Side-chain changes in a minibinder against an SRPBCC family protein

The target is an SRPBCC family protein from Acidimicrobiia.

Target sequence: MHTSAELVVDDATTAELFEHVATLDRYPPWMRLVHRVEPAEPDGGRPAWWVELRGRIGPFARSKRLRMVRTLHEPGERVRFERAEYDERDHAAWTLTATVADVPGGARVVTDLEYTGSVWIGGALRRVLDDEIRRGRGLLTELVVSGRTR

Starting binder sequence: GRKPTEEEIEAFIEIAKEFKERLPPKTAISSLGFLIILLSKKGIGNFEDEFHAIIEELFPEESKETIKEELDFGYFFAMFFSEDDESEIEIVN

Folding the sequences together gives this model.
Amino acid sequence: MHTSAELVVDDATTAELFEHVATLDRYPPWMRLVHRVEPAEPDGGRPAWWVELRGRIGPFARSKRLRMVRTLHEPGERVRFERAEYDERDHAAWTLTATVADVPGGARVVTDLEYTGSVWIGGALRRVLDDEIRRGRGLLTELVVSGRTR
Amino acid sequence: GRKPTEEEIEAFIEIAKEFKERLPPKTAISSLGFLIILLSKKGIGNFEDEFHAIIEELFPEESKETIKEELDFGYFFAMFFSEDDESEIEIVN
Repeated sequence: MHTSAELVVDDATTAELFEHVATLDRYPPWMRLVHRVEPAEPDGGRPAWWVELRGRIGPFARSKRLRMVRTLHEPGERVRFERAEYDERDHAAWTLTATVADVPGGARVVTDLEYTGSVWIGGALRRVLDDEIRRGRGLLTELVVSGRTR
Repeated sequence: GRKPTEEEIEAFIEIAKEFKERLPPKTAISSLGFLIILLSKKGIGNFEDEFHAIIEELFPEESKETIKEELDFGYFFAMFFSEDDESEIEIVN
């Protein structure tokens, strides 16, 4: 399954926007699904994180812990994170790519998620991600603005 | 999995009525879908059709298609978080 979402921040540069998506520890303030992020041992010199995804449905909450490695880093342009667990089981593949670009009046980020798990109800995951991006739009904008005043 | 007892069916009906009262209809149905998968993991399996029938009776204003869509969302949510790892279930207020 592959899904994509776009967010535009007015009056932002690509460098300003990229700062908030280049490392996974910068995601929780604007992407609620990414609940907690902690450093993990680097993977061949590449930074890695333990990521706790947390979702809520009605009165229930569940968490899932993933190890993610930054496999591509093009400063100010693009970043990619891929799931890489220590065990040798076949885990569902997760690839998150964030690409920033100039647009008239600001900058945009396009997030691409690729998921290859055995759970084939793919419309449900798209629904979750679309809701998260819509919710996070204002928060990411606010973070970029506050980063300028620091 | 085993067949649910009459007490377990009555408990499910009471939970479903509580969800219907406290939650928007679609959220109530998807939460019940999540619960059905949890019950299956506790060994109360092979009876999803009985729980579906209960839900259809409790939500007569929702189409069968809408009920299926929301149950599937609840199923996805439960299965996604348990696919590779053991996860803890937390009940929130």

All structures and outcomes here are computed predictions, and none has been tested by experiment.

Variant F19Y/L23A is predicted to be a poorer binder than the starting design. In the binder's first helix, Tyr19 keeps the phenylalanine's contacts with target Pro59 and Phe60. Ala23 loses the leucine's marginal contact with target Gly58 and Pro59, and binder Ile91 leaves target Phe60. Either the added hydroxyl or the shorter side chain could be responsible.

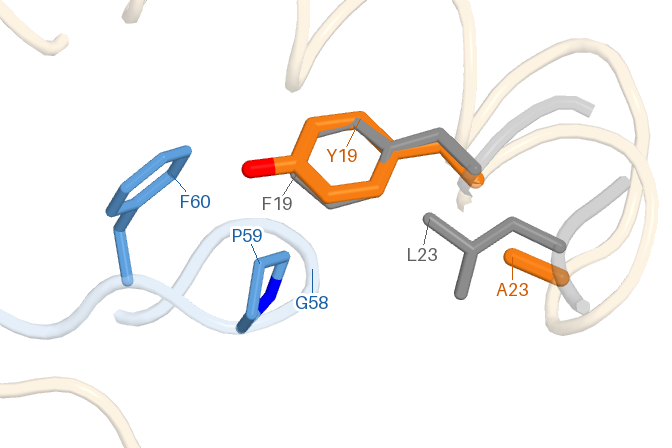
F19Y/L23A near target Gly58, Pro59 and Phe60, with old side chains gray, new ones orange and target residues blue. In every panel, a dashed line is a polar contact in that particular model; the text counts only contacts that most of the models share.

In the model, F77K/E83A looks like a downgrade. Phe77, in the binder's fourth helix, lies against target Gly55, Arg56 and Ile57. Lysine still reaches Ile57 and hydrogen-bonds to the Arg56 backbone, but a charged chain probably covers this strand less well than a ring. Binder residue 83 has little contact before or after.

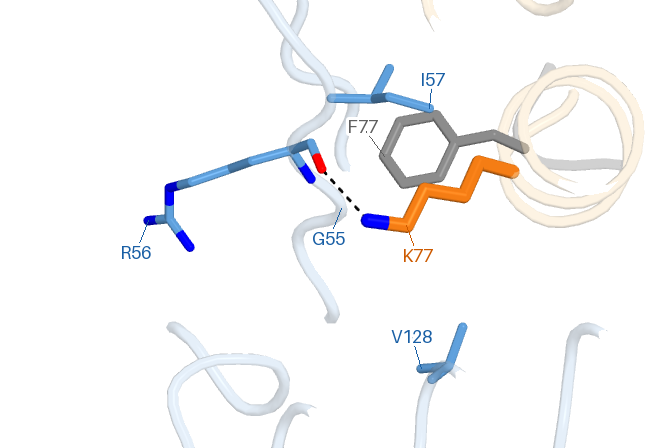
F77K with target Gly55, Arg56, Ile57 and Val128.

F77M/I89T is predicted to match the starting design. Binder Met77 retains only target Gly55, while Thr89, in the binder's C-terminal loop, contacts target Phe60 and hydrogen-bonds to Arg62. Methionine's nonpolar character may suffice, or the threonine may compensate.

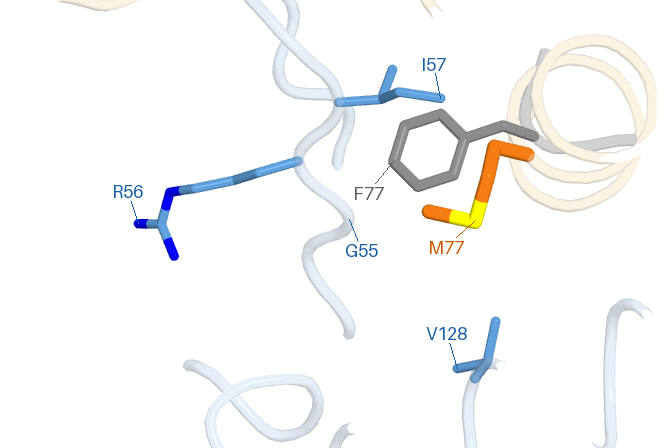
F77M with target Gly55, Arg56, Ile57 and Val128.

The model suggests that K41T/E90D leaves the interface intact. Binder residue 41 has no lasting target contact in either form. Asp90, though shorter than glutamate, preserves both the salt bridge to target Arg54 and the backbone hydrogen bond with Ala61.

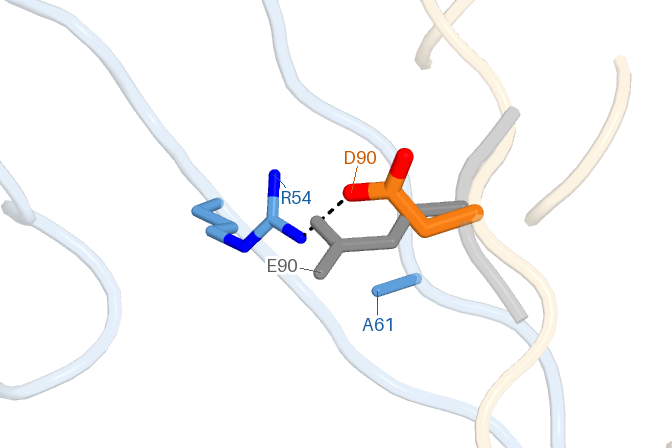
E90D with target Arg54 and Ala61.

Variant S31L/E90Y is predicted to bind about as well as the starting design. In the second helix, Leu31 adds target Ile57 to its Phe60 contact, while binder Phe19 loses target Pro59 and Phe60. Tyr90 gives up the salt bridge but keeps the backbone bond, rests against target Ala61 and Arg62, and hydrogen-bonds to Ser63. The charge at 90 therefore seems replaceable.

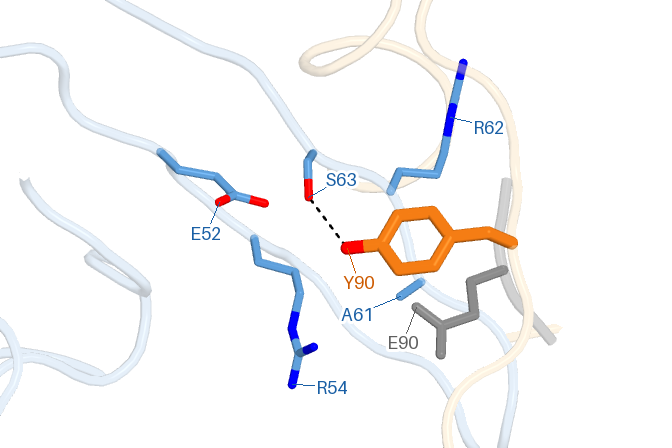
E90Y with target Glu52, Arg54, Ala61, Arg62 and Ser63.

Computationally, F76W/F81W makes little difference. Binder Trp76 keeps target Ile121 and Ala124 but loses Leu125. Trp81 covers the same strand surface as phenylalanine, target Leu53 to Gly55 and Arg62 to Lys64, and also reaches Leu33. Both sites appear to accept a larger ring.

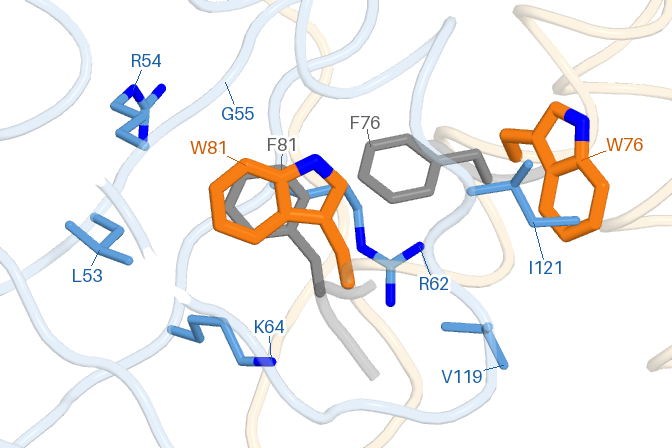
F76W/F81W with target Leu53, Arg54, Gly55, Arg62, Lys64, Val119 and Ile121.

A78K/F81I is predicted to fall far below the starting design. The complex cannot be modelled reliably, so its contacts are unknown. Branched isoleucine may be unable to replace the broad face of binder Phe81, or a lysine at 78 may be repelled by nearby target Arg62.

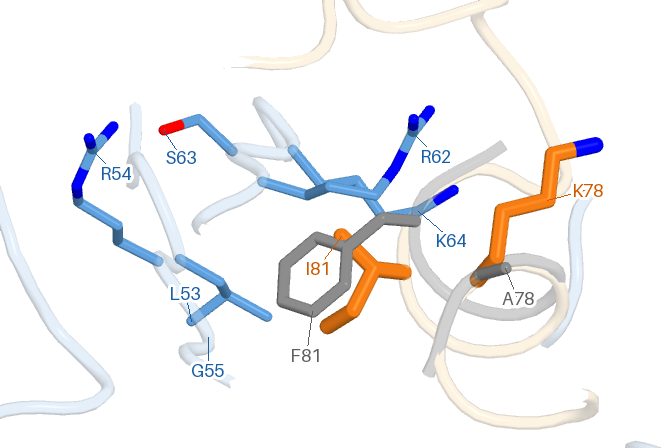
A78K/F81I with target Leu53, Arg54, Gly55, Arg62, Ser63 and Lys64.

The model indicates that I44K/S82G strengthens the interface, and it becomes the best design so far. Binder loop residue 44 stays clear of the target, and residue 82 only grazes target Arg62 before and after. Elsewhere, binder Ser31 gains a hydrogen bond to the target Gly58 backbone, and binder Asp84 gains one to target His91. Glycine might let the end of the fourth helix adjust, but the changed residues' own contacts do not explain the gain.

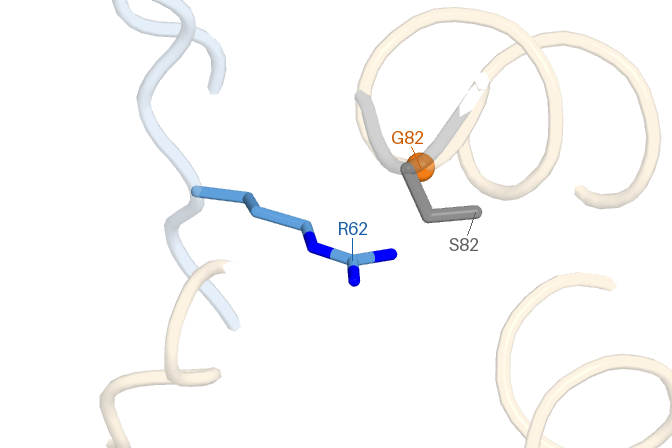
S82G with target Arg62.

Variant F73M/I89W is predicted to be equivalent to the best design so far. Binder Phe73 spans target strand residue Ile57 and helix residues Ala124, Arg127 and Val128, whereas methionine keeps only Ala124 and Arg127. Trp89 meets target Phe60 and Arg62, as isoleucine does. A ring at 73 seems dispensable in this combination.

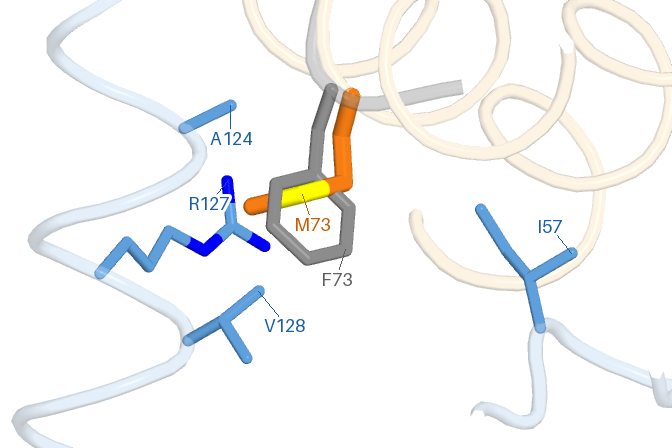
F73M with target Ile57, Ala124, Arg127 and Val128.

In the model, F80L/F81M looks like a large downgrade. Binder Leu80 keeps target Trp94 and Tyr115 but loses Leu53 and Lys64, including the backbone hydrogen bond to the lysine. Met81 retains only target Arg62 and Ser63. Removing both rings probably leaves the strand surface poorly covered, although their separate contributions are unknown.

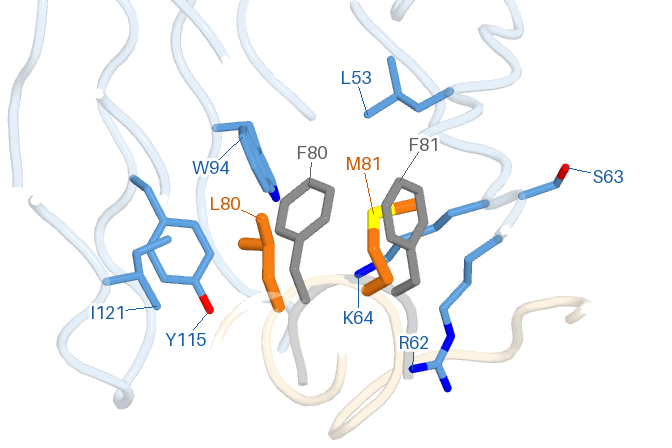
F80L/F81M with target Leu53, Arg62, Ser63, Lys64, Trp94, Tyr115 and Ile121.

D84E/I91K is predicted to match the best design so far. Binder Glu84 loses the aspartate's hydrogen bonds with target Arg89 and His91, and Lys91 loses the isoleucine's contact with target Phe60. Binder Ser31 gains a Phe60 contact, and the lost loop interactions appear to be expendable.

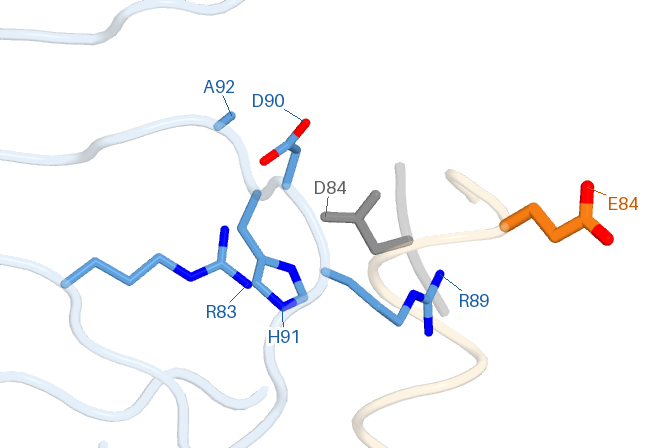
D84E with target Arg83, Arg89, Asp90, His91 and Ala92.

The model suggests that F73D/I89L greatly weakens the interface, and it yields no reliable bound arrangement. Aspartate would put a charge beside nonpolar target Ile57, Ala124 and Val128, despite the nearby Arg127. It is the likelier cause, since binder position 89 tolerates both threonine and tryptophan, but neither change is tested alone.

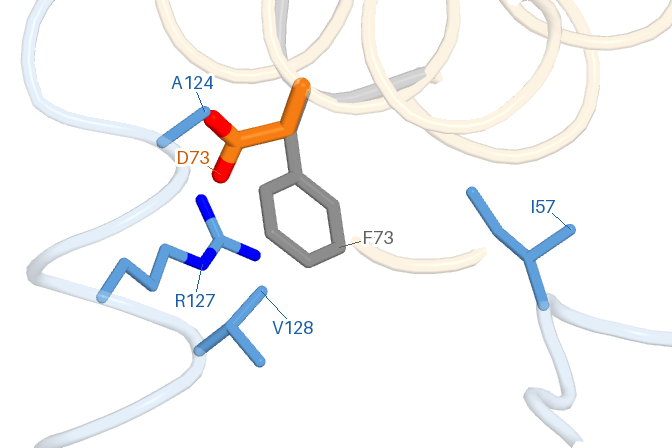
F73D laid onto the earlier design's pose, with target Ile57, Ala124, Arg127 and Val128.

Variant E88T/I91K is predicted to bind on a par with the best design so far. Binder residue 88 goes from marginal contact to a hydrogen bond between its backbone and target Arg62. Lys91 again leaves target Phe60 and only brushes Pro59, further suggesting that this position need not be hydrophobic.

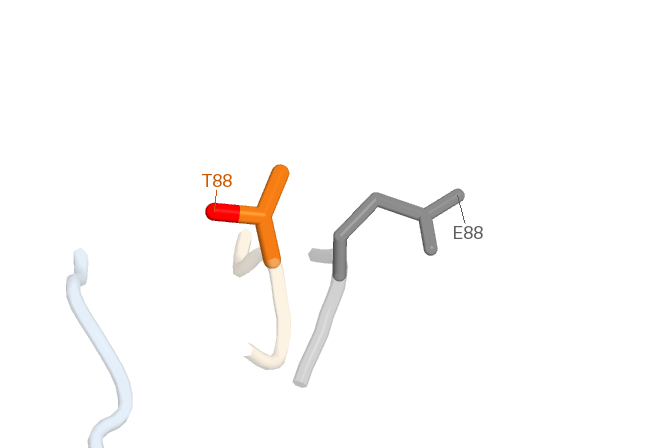
E88T, with no target residue close enough to be drawn.

Computationally, G43N/M79K comes out about even. Binder residue 43 remains away from the target. Lys79 lies against target Val119 as methionine does, presumably through the nonpolar part of its chain.

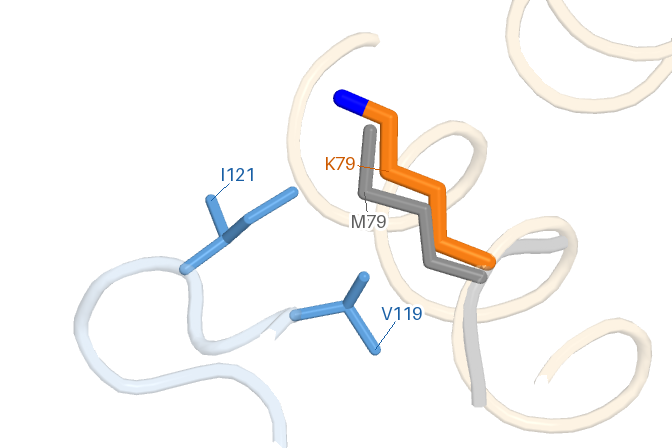
M79K with target Val119 and Ile121.

F77Q/V92A is predicted to underperform the best design so far. Binder Gln77 keeps target Ile57 but loses Gly55 and Arg56. Ala92 retains the backbone bond with target Pro59 but loses the valine's packing against Arg56 and Pro59. Together with the lysine and methionine variants, this suggests a preference for nonpolar residues at 77, though the shorter residue 92 may share the cost.

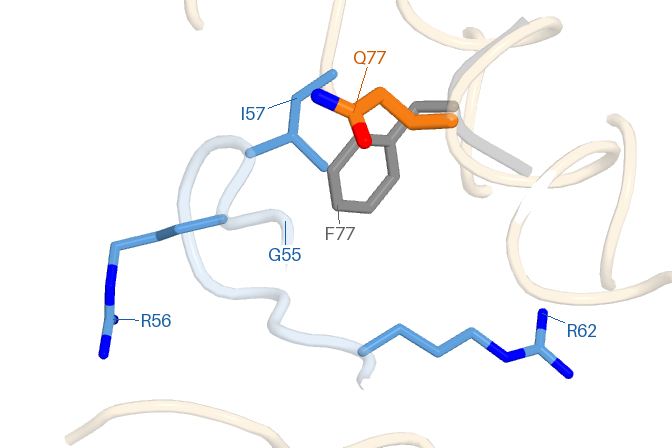
F77Q with target Gly55, Arg56, Ile57 and Arg62.

The model indicates that E70Y/I89V strengthens the interface, and both changes are kept. Binder Tyr70 loses the glutamate's salt bridge to target Arg127 and makes no lasting contact, while Val89 preserves contact with target Phe60 and Arg62. Along the fourth helix, binder Phe73 leaves target Ala124, Arg127 and Val128, binder Phe76 gains target Trp120, and binder Met79 gains target Ile121. This repacking may account for the gain, but it cannot be assigned to either change.

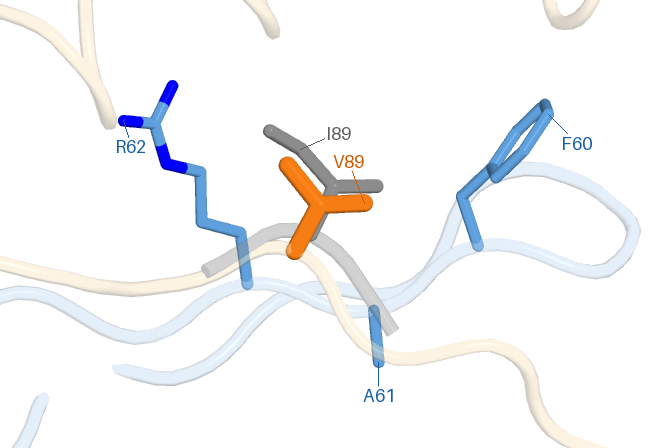
I89V with target Phe60, Ala61 and Arg62.

The best design overall is I44K/E70Y/S82G/I89V. It is predicted to be a far better binder than the starting design, and its interface is modelled with confidence.

Final binder sequence: GRKPTEEEIEAFIEIAKEFKERLPPKTAISSLGFLIILLSKKGKGNFEDEFHAIIEELFPEESKETIKEYLDFGYFFAMFFGEDDESEVEIVN

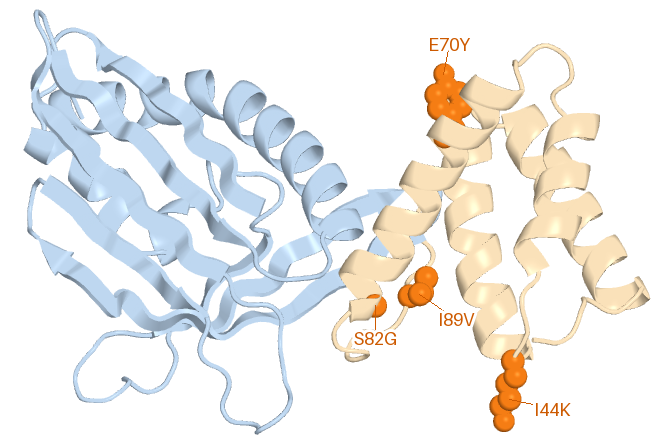
The final complex, with the target pale blue, the binder pale orange and side chains that differ from the start shown as orange spheres.

The predictions favor a binder that lays a largely aromatic helix face across the target's strands and the helix containing Trp120 to Val128. At the center, binder Phe81 covers target Leu53 to Gly55 and Arg62 to Lys64, and Phe80 meets target Lys64, Trp94, Ile121 and Leu125. Binder positions 76 and 81 accept phenylalanine or tryptophan. Positions 73 and 77, beside target Ile57, suit phenylalanine and tolerate methionine.

Around this center, binder Phe19, Ser31 and Phe34 meet target Phe60, while binder residues 90 and 92 form backbone hydrogen bonds with target Ala61 and Pro59. The favored design also has Lys44, Tyr70, Gly82 and Val89, whose benefits are seen only in pairs. Binder positions 79, 84, 88, 90 and 91 allow some variation, and the salt bridges to target Arg54 and Arg127 appear optional.

Although each was tested alongside another change, the predictions argue most strongly against losing the rings at binder positions 80 and 81 or placing aspartate at 73. They also disfavor lysine or glutamine at 77, the F19Y/L23A pair, and possibly shortening Val92.